# Side-chain preferences of a minibinder against a bacterial GIY-YIG nuclease family protein

The surface that the binder covers on its target, a bacterial GIY-YIG nuclease family protein, runs from a group of strands rich in basic side chains, across a helical segment, to a loop with both nonpolar and polar residues. The binder is a helical miniprotein of 74 residues.

Target sequence: MDAEIADYIASVILLAKATFHSVQHSTDSTPKRSILRLEAGYGSYRVLVTELFSDNRRRKYRYYLLQDNYVEAGFDNSPDPRAIRLKYGSIGQAHVGELIPHLHQVDKTELTLTDEIVFQAFVQWLQENYPTPS

Starting binder sequence: MSVMEEVIEDLNKIEENITIISNYSSQVVSDLKRAAAGIDRMENLWNAEDKVSNIKFYISEIKKLSRRVKERLQ

The two are predicted to dock like this:
């Protein structure tokens, strides 16, 4: 695993343990890819985190805040034709498979475009928009 | 653009969406076979799930385009 990727993954785990409760995580690496999976509690919410580094060049991420099975918020950049339509005005074979950062809300019925973010930005956003008493 | 040109454009979009669905469907099968063989199991399951969700979206778009073609030919 690339040293920079390993340092990032370690920082995600440390911040998650400092911010969330009941943190469970796993990391899987090959020469071509690294994946972090993390699940935790945040107040009454469940947090699901995935970081995938494919071919050490392409980062896919998913940062989801759930209430039971309801998606309160989900930042990700997985290919999504709704994001393609918002960014380019139309859909079709052009841009199929493109990673376009976006935010799901209202149980994934609403989608808005975002900048690419990292886990630390997600945690900051979460604490600002879904504060819990400590 | 004429009514006939708009109909042809919509039919071309329908064909394009069908091609995407066909390609994604083949890729889902490949992803699931790799996951079942233990090759990058969680990554392949994640990618398959996303592609199925996207297939459902493209099918919905085809239905909208088909309805619009019917309206234009009335």
């Amino acid at each position: 695993m690339d040293a920079e990727i390993a340092d990032y993954i370690a920082s995600v785990i440390l911040l998650a343990k400092a911010t969330f409760h009941s943190v469970q995580h796993s990391t899987d690496s090959t020469p071509k890819r690294s994946i972090l999976r993390l699940e935790a509690g945040y107040g009454s919410y469940r947090v699901l985190v995935t970081e995938l580094f494919s071919d050490n060049r392409r980062r896919k991420y998913r940062y989801y805040l759930l209430q039971d099975n309801y998606v309160e918020a989900g930042f990700d950049n997985s290919p999504d034709p709704r994001a393609i339509r918002l960014k380019y005005g139309s859909i079709g074979q052009a841009h199929v498979g493109e990673l376009i950062p976006h935010l799901h809300q209202v149980d994934k019925t609403e989608l808005t475009l975002t900048d690419e973010i990292v886990f630390q930005a997600f945690v900051q956003w979460l604490q600002e928009n879904y504060p819990t008493p400590s | 653009m004429s009514v006939m040109e708009e109909v042809i454009e919509d039919l071309n979009k329908i064909e394009e969406n069908i091609t995407i669905i066909s390609n994604y469907s083949s890729q889902v099968v490949s992803d699931l076979k790799r996951a079942a063989a233990g090759i990058d199991r969680m990554e392949n399951l994640w990618n398959a799930e996303d592609k199925v969700s996207n297939i459902k979206f493209y099918i919905s778009e085809i239905k909208k385009l088909s309805r619009r073609v019917k309206e234009r030919l009335q």

In the starting design, the binder's second helix lays M42, E43, W46, N47 and D50 against the target's strands, and N54, F57, Y58 and E61 around the target helix bearing P81, R82 and R85. The binder's first helix presents E16, I20 and Y24 to the target loop containing G92, Q93 and V96.

All structures and binding outcomes described here are computed, and none has been measured. Each mutant is made from the best design so far, termed the incumbent, and compared with it. Changes always refer to binder residues.

## 1. D40A

The change modeled here is D40A, and it appears to leave binding unaffected. In the loop between the binder's helices, D40 lies against target R33 and forms a salt bridge with it. Alanine keeps the contact but gives up the charge pair, which suggests that the bridge contributes little. The starting design remains the incumbent.

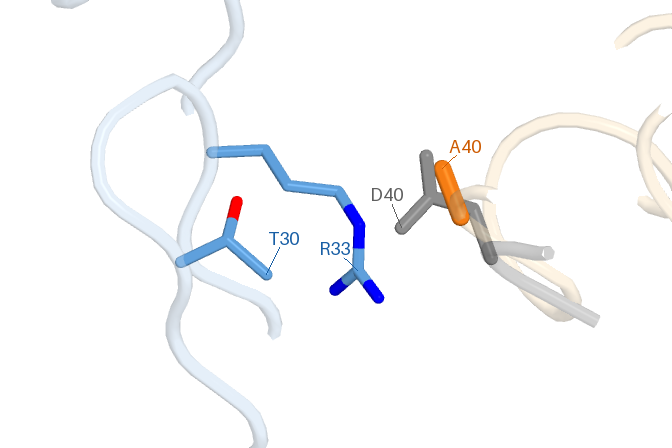
D40A is shown near target T30 and R33, with the old side chain in gray, the new one in orange and target residues in blue. Here and below, any dashes link polar atoms that lie close in one sampled model; a bond that most other predictions lack is treated as absent in the text.

## 2. T19D

Relative to the incumbent, T19D probably binds about the same. On the binder's first helix, T19 only grazes target Q93, and aspartate does likewise. The position seems too peripheral for the added negative charge to matter, and the change is not kept.

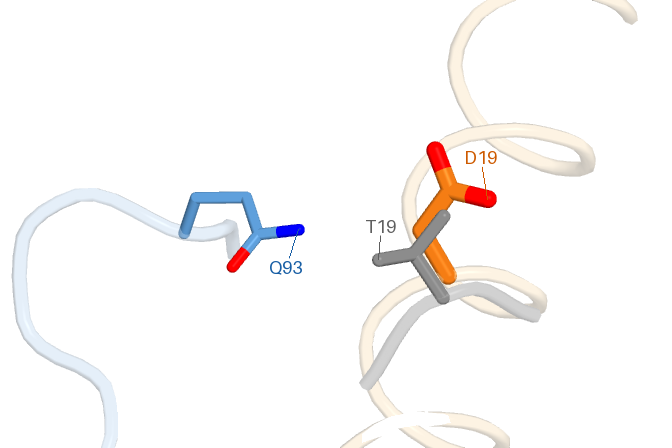
T19D is shown beside target Q93.

## 3. D40S

The D40S mutant looks, by prediction, like neither a better nor a worse binder than the incumbent. Small, neutral serine stays against target R33 without the salt bridge. Elsewhere, binder E49 gains a salt bridge to target R62, but no net benefit emerges, and D40 is retained.

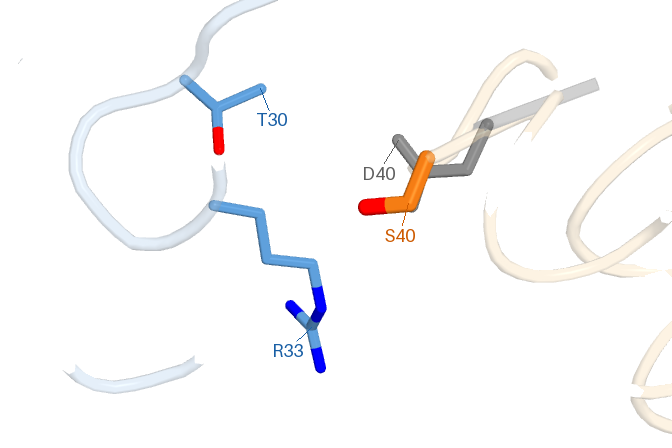
D40S is shown with target T30 and R33.

## 4. N54W

Carrying N54W, the modeled complex appears far less stable than that of the incumbent. N54, on the binder's second helix, hydrogen-bonds to the backbone of target P79 and rests against P81. The mutant cannot be placed reliably on the target, so its contacts are unknown. Plausibly, the bulky indole does not fit where a compact amide approaches the backbone. The change is discarded.

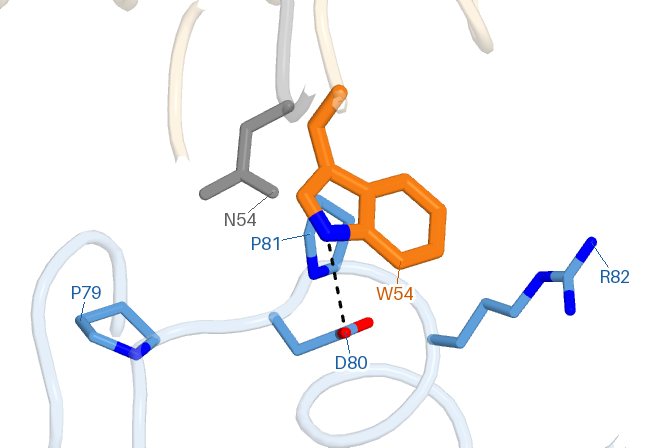
N54W is shown with target P79, D80, P81 and R82.

## 5. D40W

Modeled in this case is D40W, which appears to have little effect on binding. Tryptophan gives up the salt bridge to target R33 and lies against both K32 and R33. This binder loop evidently has room for a large ring but gains nothing clear from it, so the incumbent stands.

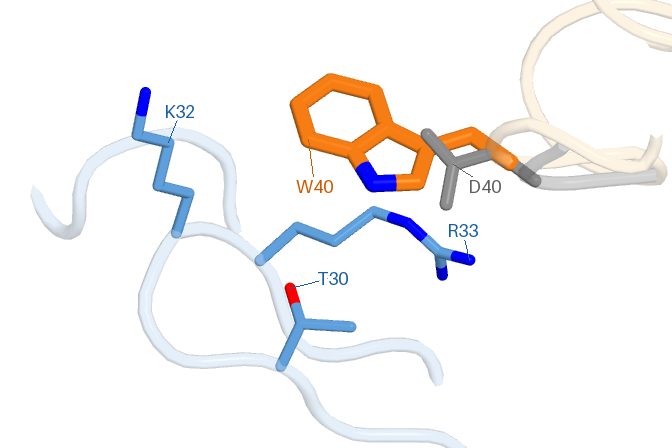
D40W is shown with target T30, K32 and R33.

## 6. E16W

Compared with the incumbent, E16W is predicted to bind worse. On the binder's first helix, E16 contacts target G92 and Q93 and hydrogen-bonds to the Q93 backbone. Tryptophan also reaches target I91 and V96, but the hydrogen bond disappears and binder I20 loses touch with Q93. The wider coverage apparently cannot repay these losses, even with a new salt bridge from binder E49 to target R62. E16 is kept.

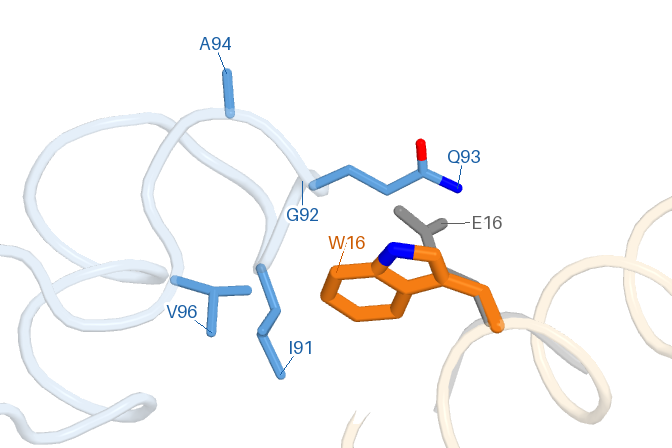
E16W is shown with target I91, G92, Q93, A94 and V96.

## 7. M42F

The M42F mutant looks like a better binder than the incumbent in the prediction. Near the start of the binder's second helix, methionine contacts only target R37, whereas phenylalanine also meets I35 and T50. The broad, rigid ring probably covers the nonpolar parts of these strand residues more fully than a slender, flexible chain can. This mutant becomes the incumbent.

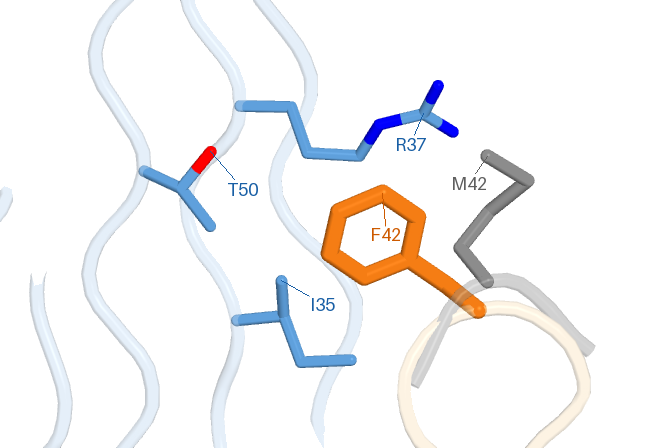
M42F is shown with target I35, R37 and T50.

## 8. F57L

With F57L, the computed complex appears about as stable as that of the incumbent. F57, on the binder's second helix, sits against target P81 and R82, and leucine preserves these contacts. An aliphatic side chain thus seems able to stand in for the ring. The change is not carried forward.

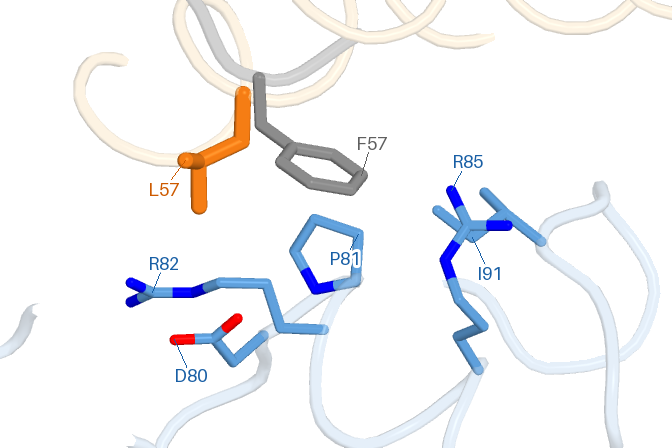
F57L is shown with target D80, P81, R82, R85 and I91.

## 9. F57Y

When F57Y is modeled, binding appears essentially unaffected. Tyrosine keeps the ring against target P81 and R82 and adds a hydrogen bond to R85. That bond may do little more than replace interactions that both groups would otherwise make with water. The incumbent keeps F57.

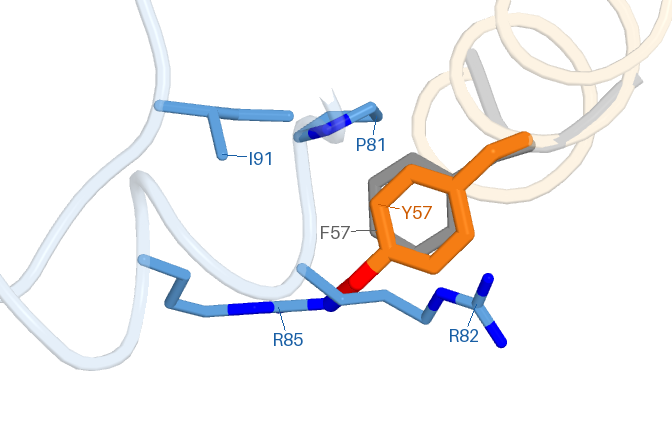
F57Y is shown with target P81, R82, R85 and I91.

## 10. I20L

Relative to the incumbent, I20L is expected to bind far worse. From the binder's first helix, I20 fits against target G92, Q93 and V96. Leucine retains only Q93, and binder E16 also loses its close packing with G92 and Q93. Because the side chains are isomers, the likely cause is shape: moving the branch point seems to spoil the fit against the target loop. The change is rejected.

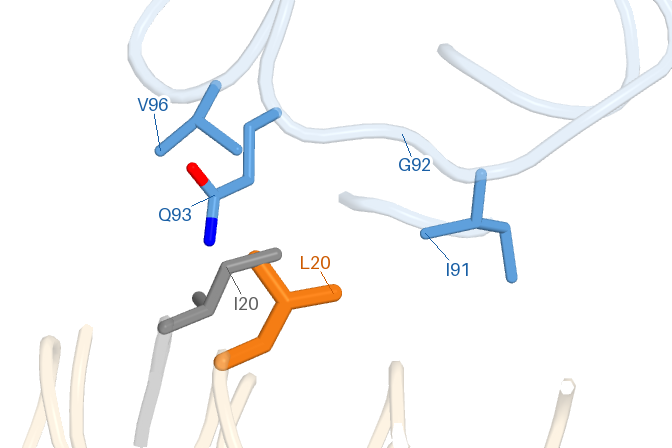
I20L is shown with target I91, G92, Q93 and V96.

## 11. F57S

The F57S mutant looks like a far worse binder than the incumbent in the model. Serine still touches target P81 but no longer reaches R82. Farther away, binder D40 loses its packing against target R33, while binder E49 pairs with target R62. So small a side chain probably leaves the target helix poorly covered, with no local bond in compensation. F57 stays.

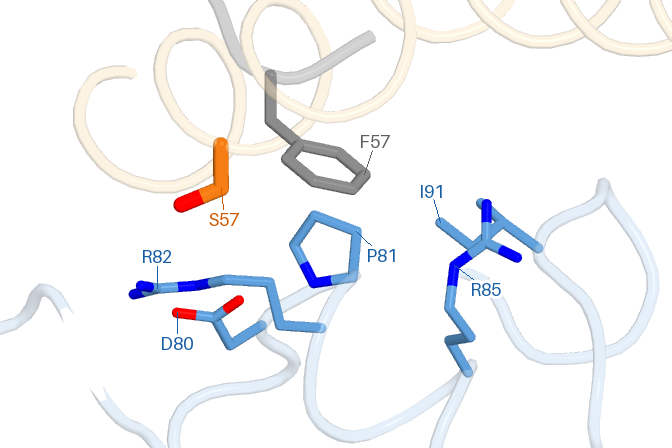
F57S is shown with target D80, P81, R82, R85 and I91.

## 12. N17L

Carrying N17L, the predicted complex appears more stable than that of the incumbent. N17, on the binder's first helix, only brushes target I91, whereas leucine settles against it. Binder K13 also gains a hydrogen bond to the I91 backbone. A nonpolar partner probably suits the isoleucine better than an amide does, and the new bond may contribute. N17L joins M42F in the incumbent.

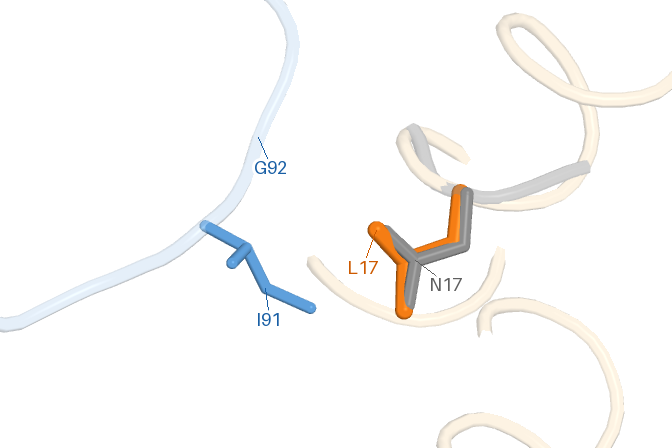
N17L is shown with target I91 and G92.

## 13. F57Y

Here F57Y is modeled in the design that now includes N17L, and it appears to leave binding unaffected. Tyrosine again preserves the contacts with target P81 and R82 and hydrogen-bonds to R85. The extra bond brings no clear advantage in either background, and the incumbent is unchanged.

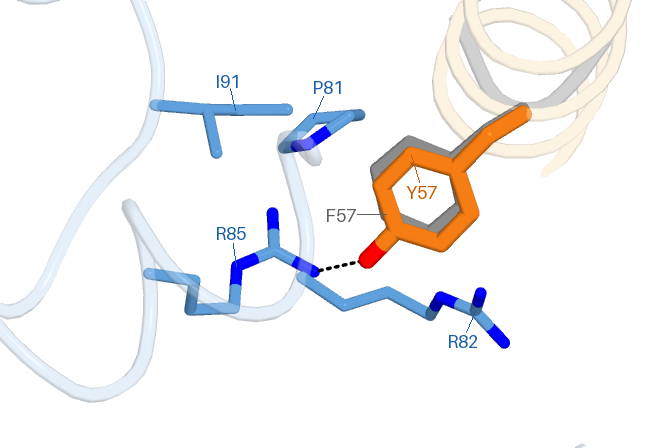
F57Y is shown near target P81, R82, R85 and I91.

## 14. Y58D

Against the incumbent, Y58D is predicted to bind far worse. Y58, on the binder's second helix, spans target P81 and I91. No trustworthy arrangement emerges for the mutant complex, so any explanation rests on the original contacts. Aspartate presumably removes the ring's cover and puts a charge beside nonpolar residues. Y58 is retained.

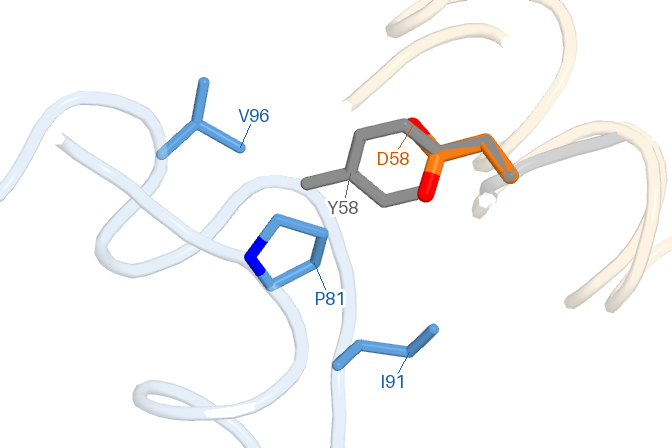
Y58D, laid onto the earlier design's pose, is shown with target P81, I91 and V96.

## 15. E6L

As modeled, the E6L mutant looks like neither a better nor a worse binder than the incumbent. At this position early in the binder's first helix, neither glutamate nor leucine makes lasting contact with the target. The added nonpolar surface has no apparent partner, and the change is set aside.

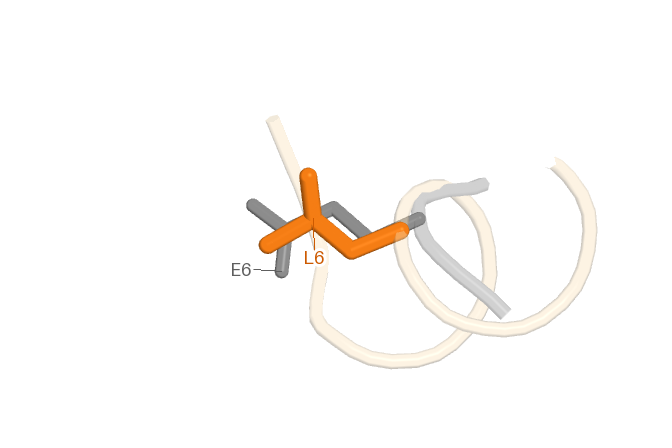
E6L is shown, with no target residue close enough to be drawn.

## 16. S66L

With S66L, the modeled complex appears about as stable as that of the incumbent. Position 66 lies late in the binder's second helix, where neither serine nor leucine engages the target consistently. This probably explains the indifference to a larger side chain. S66 stays.

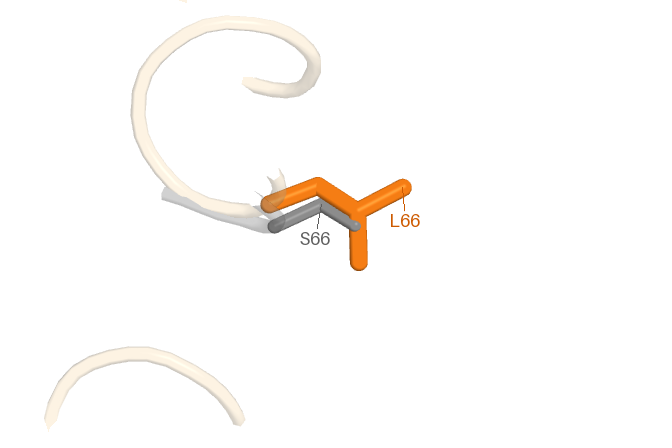
S66L is shown without target residues, none being near enough to draw.

## 17. E16H

The change modeled here is E16H, and it appears to impair binding severely. Histidine only skims target Q93, giving up glutamate's fit against G92 and Q93 and its backbone hydrogen bond. The bond from binder K13 to target I91 is lost too. As with tryptophan, a ring seems unable to reproduce the geometry of the flexible glutamate. The incumbent stands.

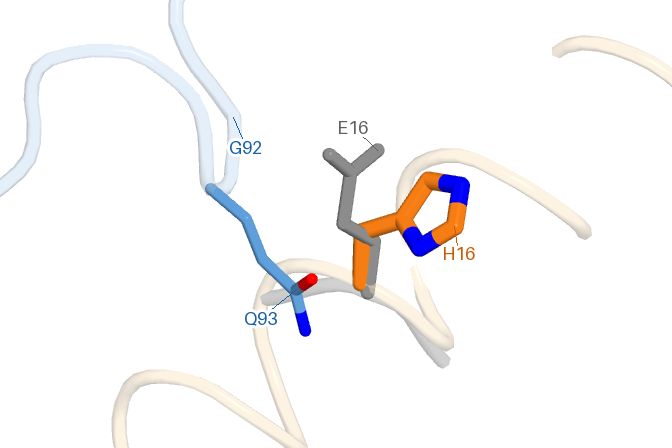
E16H is shown with target G92 and Q93.

## 18. F57N

Relative to the incumbent, F57N is computed to bind about the same. Asparagine keeps target P81, loses R82 and hydrogen-bonds to D80. Binder N54 shifts its hydrogen bond from the target P79 backbone to S78, and binder E49 pairs with target R62. Serine at position 57 also loses R82 and brings that same pairing, so asparagine's greater size or its new hydrogen bonds may account for the difference. F57 is kept.

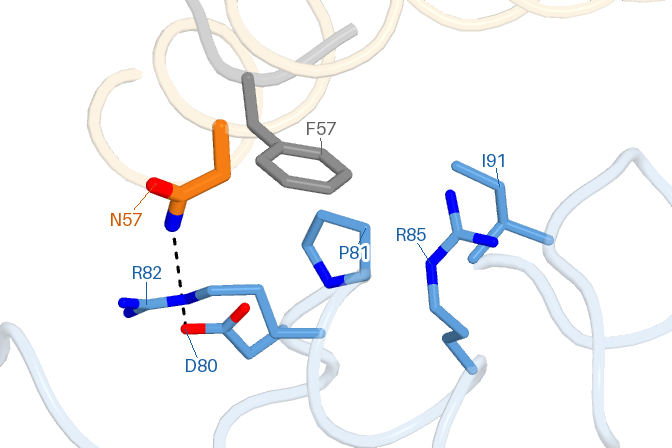
F57N is shown with target D80, P81, R82, R85 and I91.

## 19. D40R

The D40R mutant looks no better and no worse than the incumbent in predicted binding. Arginine still lies against target R33, although the salt bridge is gone and the charges now match. Tolerance of a charge reversal strengthens the inference that this bridge matters little. The change is not adopted.

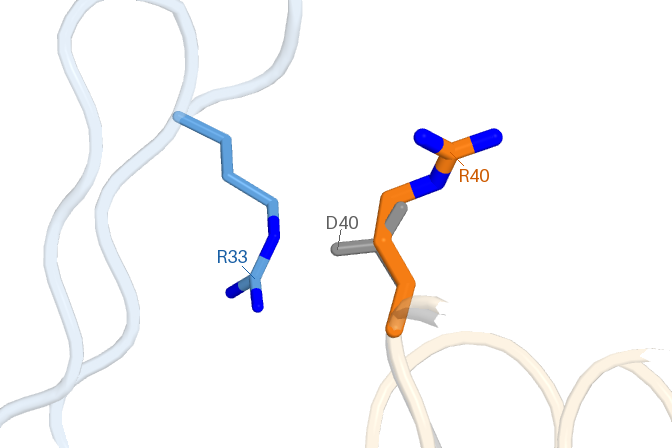
D40R is shown beside target R33.

## The final design and what the target favors

The best design overall is N17L/M42F, which is predicted to bind far better than the starting design and has a confidently modeled interface.

Final binder sequence: MSVMEEVIEDLNKIEELITIISNYSSQVVSDLKRAAAGIDRFENLWNAEDKVSNIKFYISEIKKLSRRVKERLQ

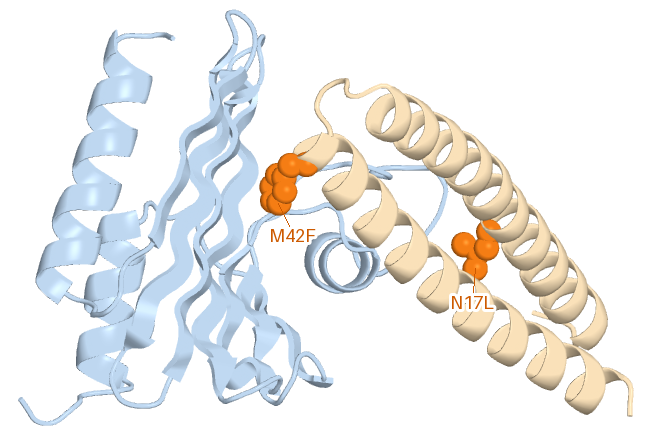
The whole final complex is shown with the target in pale blue, the binder in pale orange and the side chains changed by N17L/M42F as orange spheres.

The predictions favor nonpolar side chains where the target offers a matching surface: phenylalanine at binder position 42, over target I35, R37 and T50, and leucine at position 17, against target I91. Leucine away from the interface, at binder positions 6 or 66, adds nothing evident.

They also favor keeping binder E16 and N54, whose polar groups bond to the target backbone, the β-branched I20 against the target loop, and the aromatic Y58 across target P81 and I91. Binder position 57 is more permissive, accepting phenylalanine, tyrosine, leucine or a hydrogen-bonding asparagine, and position 40 tolerates every replacement tried. Binder W46 lies across the target's strands, while binder D50 and E61 pair with target R62 and R85, respectively, but no mutant tests their importance.

The changes to avoid, by these predictions, are tryptophan or histidine at binder position 16, leucine at 20, a bulky ring at 54, a side chain as small as serine at 57 and a short acid at 58. Overall, the modeled target favors well-fitted nonpolar cover that leaves the hydrogen bonds to its backbone largely intact.